# Single replacements in a nanobody modelled against a Gordonibacter AbiEii/AbiGii family protein

A helical glutamate, paired with arginines from CDR1 and CDR3 of the starting nanobody, marked the site examined here. It belonged to the target, a nucleotidyl transferase AbiEii/AbiGii toxin family protein from Gordonibacter sp., of which the sequence below may be one domain. All structures and binding effects described here were computed, not measured.

Target sequence: GLPSSYEDIVLFTKTLEEILADKLEAFACSTHIRYRDIWDMQWLMRRPTIDLEEACVLRMRKEIDYNETKTFAKGVLRLRKELPQIIEGEEFTRQMKRFLPLDQFDRTIGRAPFRAALIENMRELYERCTASF

Starting nanobody (VHH) sequence: QVQLVESGGALVQPGGSLRLSCAASGRPVSEASFRWYRQAPGKEREWVAYILARGGLTLYEDSVKGRFTISRDDARNTVYLQMNSLKPEDTAVYYCAARYKIDDSLEDYWGQGTQVTVSS

The predicted pose of the binder on its target:
């Protein structure tokens, strides 16, 4: 999950849906792989009251407000192909081992079923955020 | 229990206007995000408009931008869809839907729908 101090800062300035919206945008639009954002997104997606449609709406508002076009959609097409390679890759594993407590890593990223679900859940969310509600 | 009841659907000429109402009971409309959807015969339901809970953020499907306005009236506990410059392609059953955060879950409620017909 998010670090306690990070959660405190975010609760003063942003909702969980706003944080997820920002991470969805940044991860899809970045020219480099933001490995830590993968963990943050899966954690946010699993919160009991997280409104994934609201997160998608808030992300779309940024495109409208800044008059950006198509960068997100291009990123989503790229990620559809690349997510399995990223999440099953050695670099993701290495980054997550450094980031997470070992016991948390072993219960999550270290397990093949968890990684398979993570791939599918992220694909589904990105598809949802490029479609109508 | 939350209930939503749409009204205001009618037969109108092209270029006309209608205002649809979505009256809610059971909980304040300010606590939910609201959506309008429409479904034309033989087609899949499509999103039309969105309004955020407790705020004024709105979004619209491209074909209705500038013509339709979603709004919320807390005093009447009602969400509206003002539809101007109506076209034959706007003909559909219109549904309102609300999403509330209740305890530890998201709860969706739908109205029964109201028919809008724009004669060509």
């Amino acid at each position: 999950g998010l670090p306690s101090s990070y959660e405190d800062i975010v609760l003063f300035t942003k909702t969980l849906e706003e944080i997820l919206a920002d991470k969805l945008e940044a991860f899809a639009c970045s020219t480099h792989i933001r490995y830590r954002d993968i963990w943050d997104m899966q954690w946010l997606m699993r919160r009991p009251t997280i409104d994934l449609e609201e997160a998608c709406v808030l992300r779309m508002r940024k495109e409208i407000d800044y008059n950006e076009t198509k960068t997100f959609a291009k990123g989503v097409l790229r990620l559809r192909k690349e997510l399995p390679q990223i999440i099953e890759g050695e670099e993701f594993t290495r980054q997550m081992k450094r980031f997470l407590p070992l016991d948390q890593f072993d219960r999550t990223i270290g397990r093949a079923p968890f990684r398979a679900a993570l791939i599918e859940n992220m694909r589904e969310l990105y598809e949802r955020c490029t479609a109508s509600f | 229990q939350v209930q939503l009841v749409e009204s205001g659907g009618a037969l109108v000429q092209p270029g006309g206007s209608l205002r649809l109402s979505c009256a809610a009971s059971g909980r304040p409309v300010s606590e939910a995000s609201f959506r309008w959807y429409r479904q034309a015969p033989g087609k899949e339901r499509e999103w039309v408009a969105y309004i955020l809970a407790r705020g004024g953020l709105t979004l619209y499907e491209d074909s209705v931008k500038g013509r339709f306005t979603i709004s919320r009236d807390d005093a009447r506990n009602t969400v509206y869809l003002q539809m101007n410059s109506l076209k034959p392609e706007d003909t559909a059953v219109y549904y309102c839907a609300a999403r509330y955060k209740i305890d530890d879950s998201l709860e969706d409620y739908w109205g029964q729908g109201t028919q809008v017909t724009v004669s060509s």

Residues are numbered sequentially along each chain, without an antibody numbering scheme. Each round made one replacement in the current lead, the best binder up to that point, and compared the two. Target residues are always labelled as such; all others are the binder's.

## Round 1: S105G

When S105G was made in CDR3, binding was predicted to improve. Serine had only grazed target loop residues P48 and T49, and glycine did the same, so the contacts did not explain the gain. Glycine may have allowed a backbone conformation better suited to this edge of the site. S105G was carried forward.

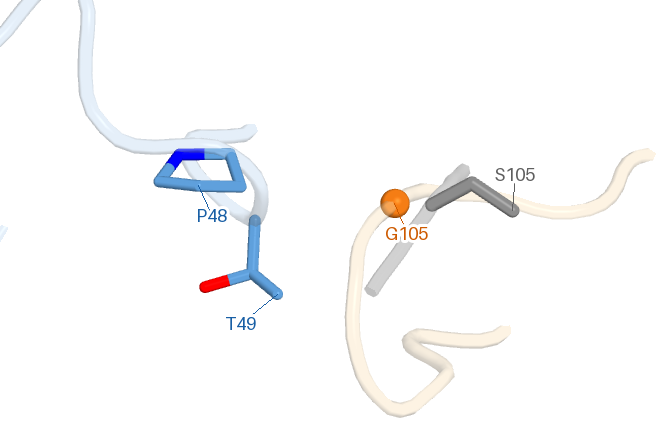
S105G beside target P48 and T49, with the old side chain in gray, the new one in orange and target residues in blue. Here and below, any dashes link polar atoms that lie close in one sampled model; a bond that most other predictions lack is treated as absent in the text.

## Round 2: R35G

R35G, in CDR1, gave a far worse predicted binder. Arginine had formed a salt bridge with target E53, the helical glutamate of the site, whereas the glycine variant could not be placed reliably on the target. A long, positively charged side chain here probably helped to anchor the nanobody. R35 was retained.

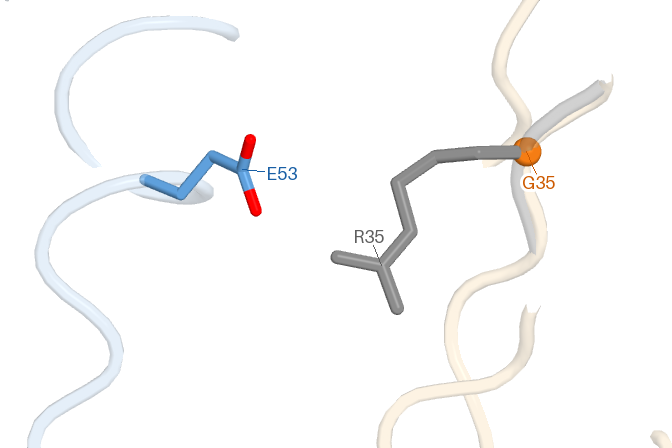
R35G near target E53, with the variant laid onto the earlier design's pose.

## Round 3: L52S

With L52S in place in CDR2, predicted binding fell sharply. Leucine had rested against target E54, and with serine no dependable binding arrangement emerged. A small polar side chain presumably could not supply the nonpolar surface that leucine presented to the target helix. The replacement was discarded.

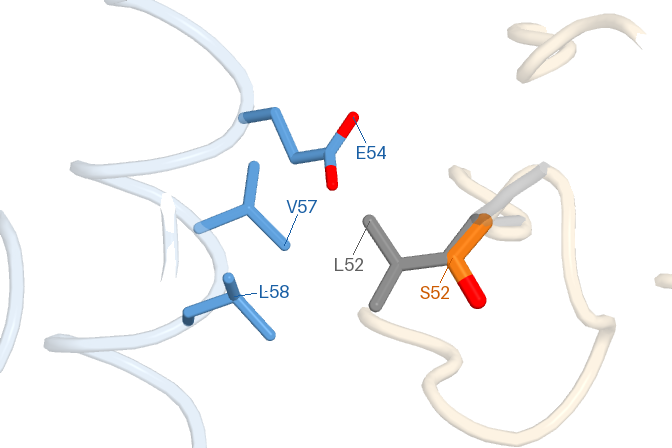
L52S near target E54, V57 and L58, with the variant superimposed on the earlier design's pose.

## Round 4: E107A

E107A, in CDR3, registered as probably neutral for computed affinity. Neither glutamate nor alanine kept up a contact with the target, which suggested that this charge contributed little to the interface. The current lead kept E107.

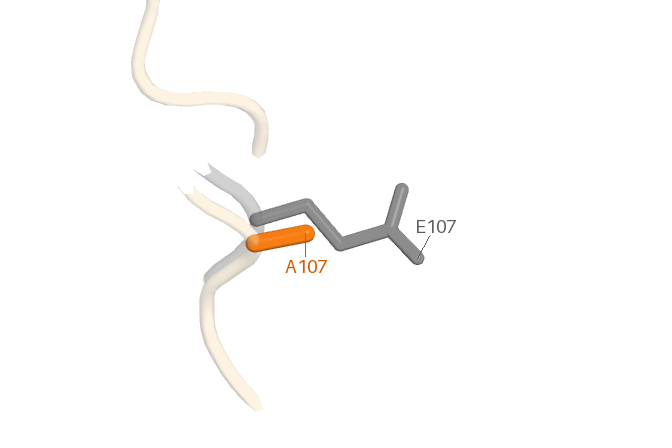
E107A, with no target residue near enough to be drawn.

## Round 5: D103E

Carrying D103E in CDR3, the binder was expected to attach about as firmly as the current lead. Both acidic side chains only brushed target T49. Elsewhere, T58 lost its backbone hydrogen bond to target R61 and L59 lost its packing against target M60, without evident cost. The replacement was not adopted.

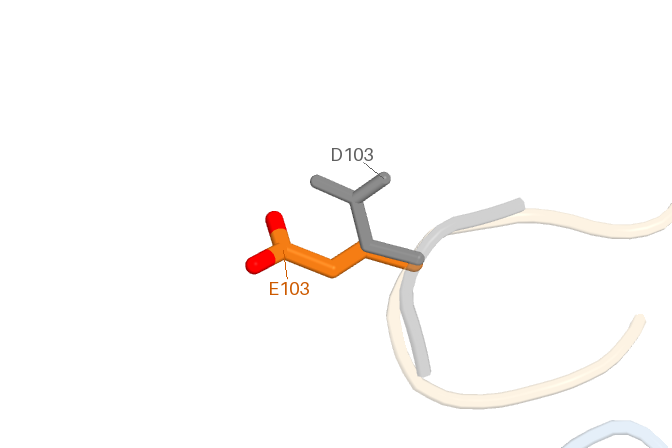
D103E, with no target residue within drawing range.

## Round 6: R54L

For R54L, in CDR2, predicted affinity was far down. Arginine had shown no persistent target contact in the current lead, and leucine made only a glancing one with target T15, so these contacts left the loss unexplained. One possibility was that the positive charge had complemented the acidic target surface nearby. R54 stayed.

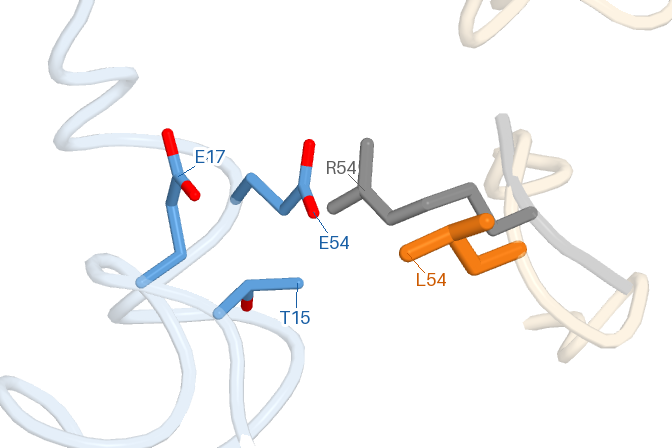
R54L with target T15, E17 and E54.

## Round 7: Y50L

When Y50L was introduced into CDR2, modelled binding was poorer. Leucine lay against target V57 as tyrosine had, but the backbone hydrogen bond from T58 to target R61 disappeared. That bond had been lost without penalty in round 5, so removal of the aromatic ring or its hydroxyl seemed the likelier cause. Y50 was retained.

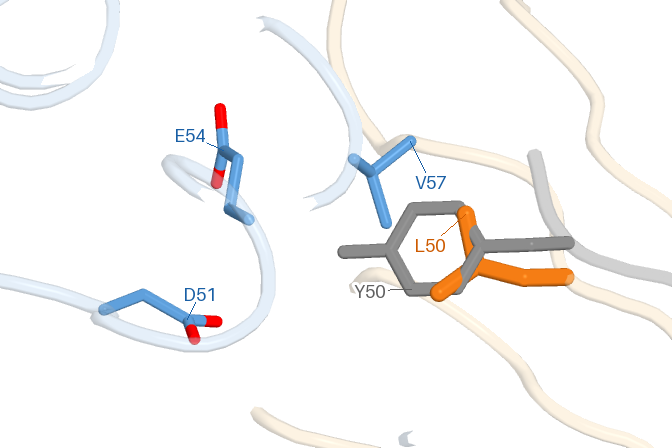
Y50L with target D51, E54 and V57.

## Round 8: S33N

S33N, in CDR1, gave a better predicted binder. Serine had scarcely reached target D51, whereas asparagine formed hydrogen bonds with target D51 and E54. L52 also gained packing against target V57. The longer amide side chain, which can donate hydrogen bonds to carboxylates, probably spanned a gap that serine could not. S33N joined S105G in the current lead.

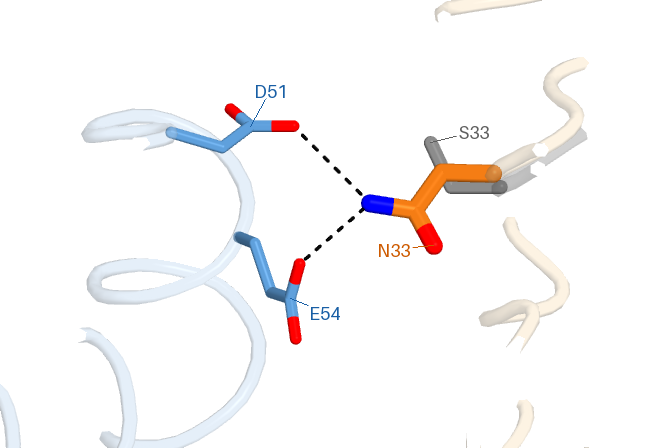
S33N with target D51 and E54.

## Round 9: L52Y

With L52Y in place in CDR2, computed binding dropped steeply. Leucine had nestled against target E54, V57 and L58. Tyrosine still met target E54 and L58 and added a hydrogen bond to the glutamate, but it lost target V57, and L106 came away from target T49. Together with L52S, this suggested a space suited to a medium-sized aliphatic side chain, where a hydrogen bond did not make up for altered shape. L52 was kept.

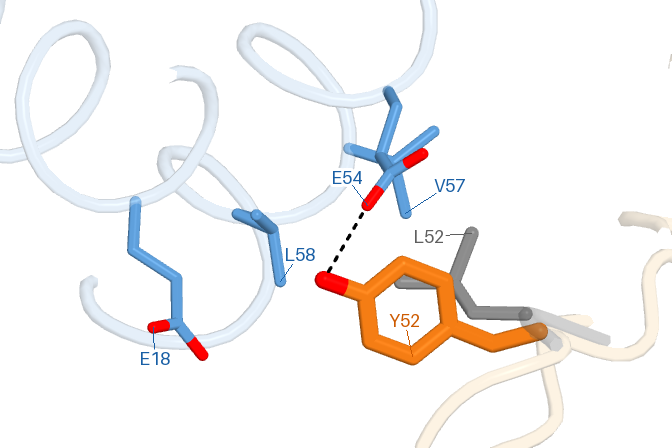
L52Y with target E18, E54, V57 and L58.

## Round 10: A32G

A32G, in CDR1, registered as having little effect on predicted affinity. Neither residue engaged the target consistently, so the methyl group appeared dispensable even though it sat next to N33. The current lead was unchanged.

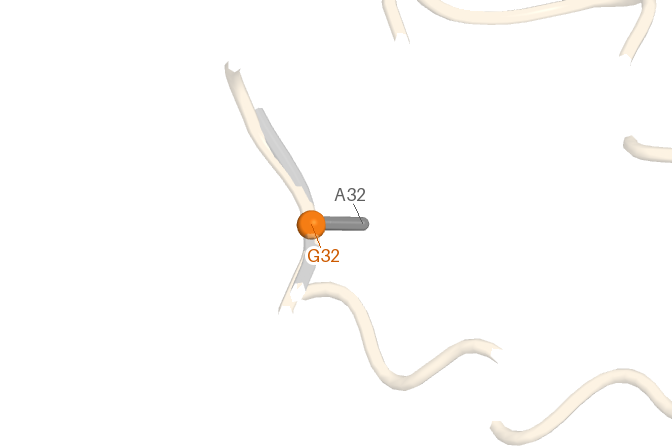
A32G, with no target residue close enough to appear.

## Round 11: G105E

Carrying G105E in CDR3, the binder was expected to attach less firmly. Glycine had skimmed target P48 and T49, and glutamate kept only the faint contact with the threonine. The replacement may have restricted the loop while adding a charge that found no partner. G105 was retained.

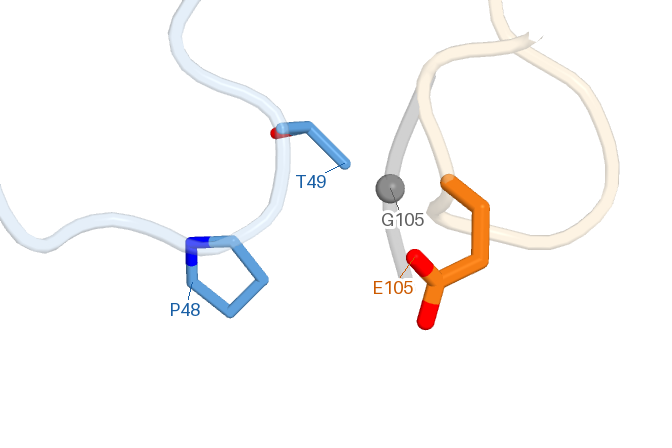
G105E beside target P48 and T49.

## Round 12: G105L

For G105L, at the same CDR3 position, predicted affinity was down. Like glutamate, leucine grazed target T49 and lost the light contact with target P48. Glycine had now outranked a small polar, an acidic and a hydrophobic residue, which pointed to backbone freedom or lack of bulk more than to charge. The replacement was discarded.

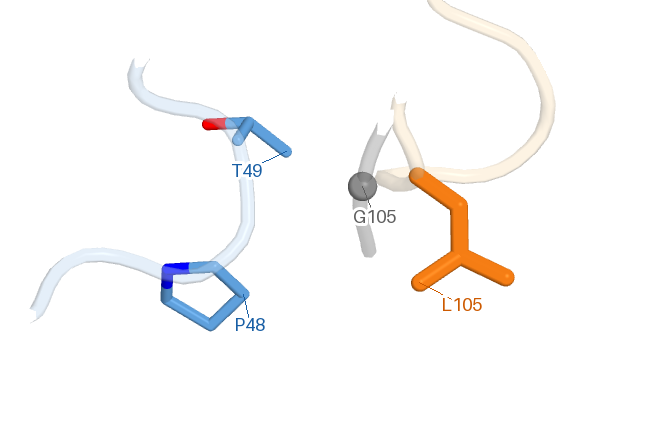
G105L beside target P48 and T49.

## Round 13: D104S

When D104S was made in CDR3, binding was predicted to be comparable. Aspartate had made marginal contact with target P48 and T49, and serine did so with the proline alone. The negative charge thus seemed to matter little here. The current lead kept D104.

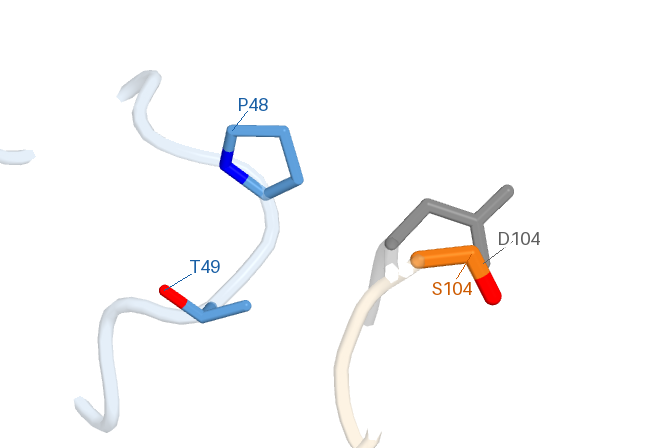
D104S beside target P48 and T49.

## Round 14: R99F

R99F, in CDR3, gave a much worse binder in the prediction. Arginine had formed salt bridges with target D51 and E53, whereas phenylalanine held no stable contact. The nanobody shifted on the target, separating L57 from target R61 and L106 from target T49. An uncharged ring could not replace the ion pairs, which had probably helped to orient the whole binder. R99 was retained.

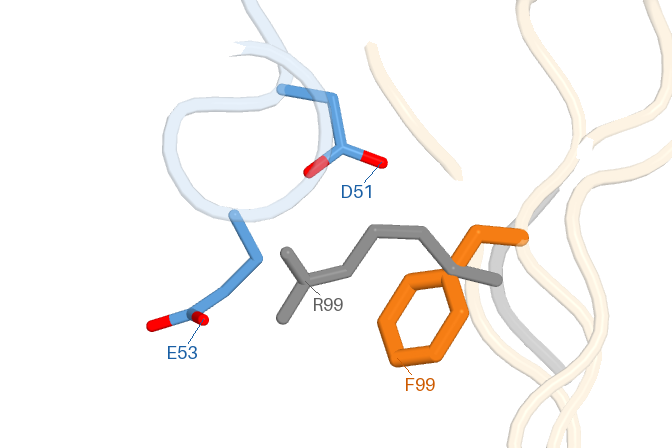
R99F with target D51 and E53.

## Round 15: L57V

With L57V in place in CDR2, predicted binding rose. Both leucine and valine leaned on target R61, so the contacts did not account for the difference. The shorter, β-branched valine may have fitted more neatly against the aliphatic part of that arginine. L57V was carried forward.

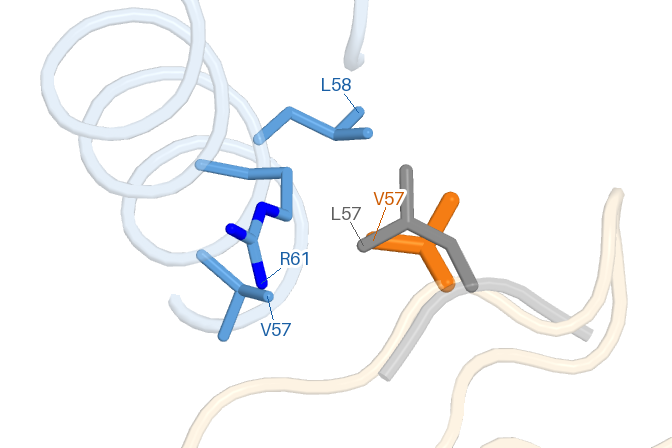
Binder replacement L57V with target V57, L58 and R61.

## The design combining S33N, L57V and S105G

The best design of the series carried S33N, L57V and S105G. Its predicted binding ranked far above that of the starting nanobody, and its interface was modelled with confidence.

Final nanobody sequence: QVQLVESGGALVQPGGSLRLSCAASGRPVSEANFRWYRQAPGKEREWVAYILARGGVTLYEDSVKGRFTISRDDARNTVYLQMNSLKPEDTAVYYCAARYKIDDGLEDYWGQGTQVTVSS

In this model, R54 formed a salt bridge with target E18, hydrogen-bonded to the backbone of target T13 and lay against target T15. Y50 hydrogen-bonded to target E53 while packing against target E53 and V57. These contacts offered possible explanations for the predicted losses with R54L and Y50L, although those rounds were run on an earlier lead.

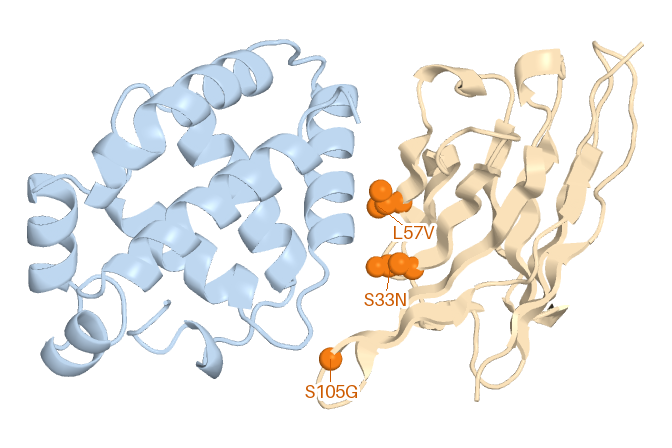
The whole final complex, with the target in pale blue, the binder in pale orange and the side chains changed by S33N, L57V and S105G as orange spheres.

## What the predictions favored at this site

The predictions favored positive charges and hydrogen-bond donors facing the target's acidic residues. R35 and R99 converged on target E53, R99 also paired with target D51, and N33 linked target D51 and E54. R54 and K101 met target E18 and E17, respectively, although K101 was never varied.

Along the adjoining helical surface, side-chain shape appeared to matter. Tyrosine was preferred to leucine at binder position 50, leucine to serine or tyrosine at 52, and valine to leucine at 57. W47, L59 and L106 supplied further packing, and T58 a backbone hydrogen bond, but these positions went untested. In CDR3, glycine was favored at position 105, while the replacements tried at 103, 104 and 107 made little difference, as did A32G in CDR1.

On these predictions, the changes most to be avoided were removing the arginine at binder position 35, 54 or 99 and exchanging L52 for a small polar or large aromatic residue. Replacing Y50 with leucine or placing a side chain at position 105 carried a smaller but clear predicted cost.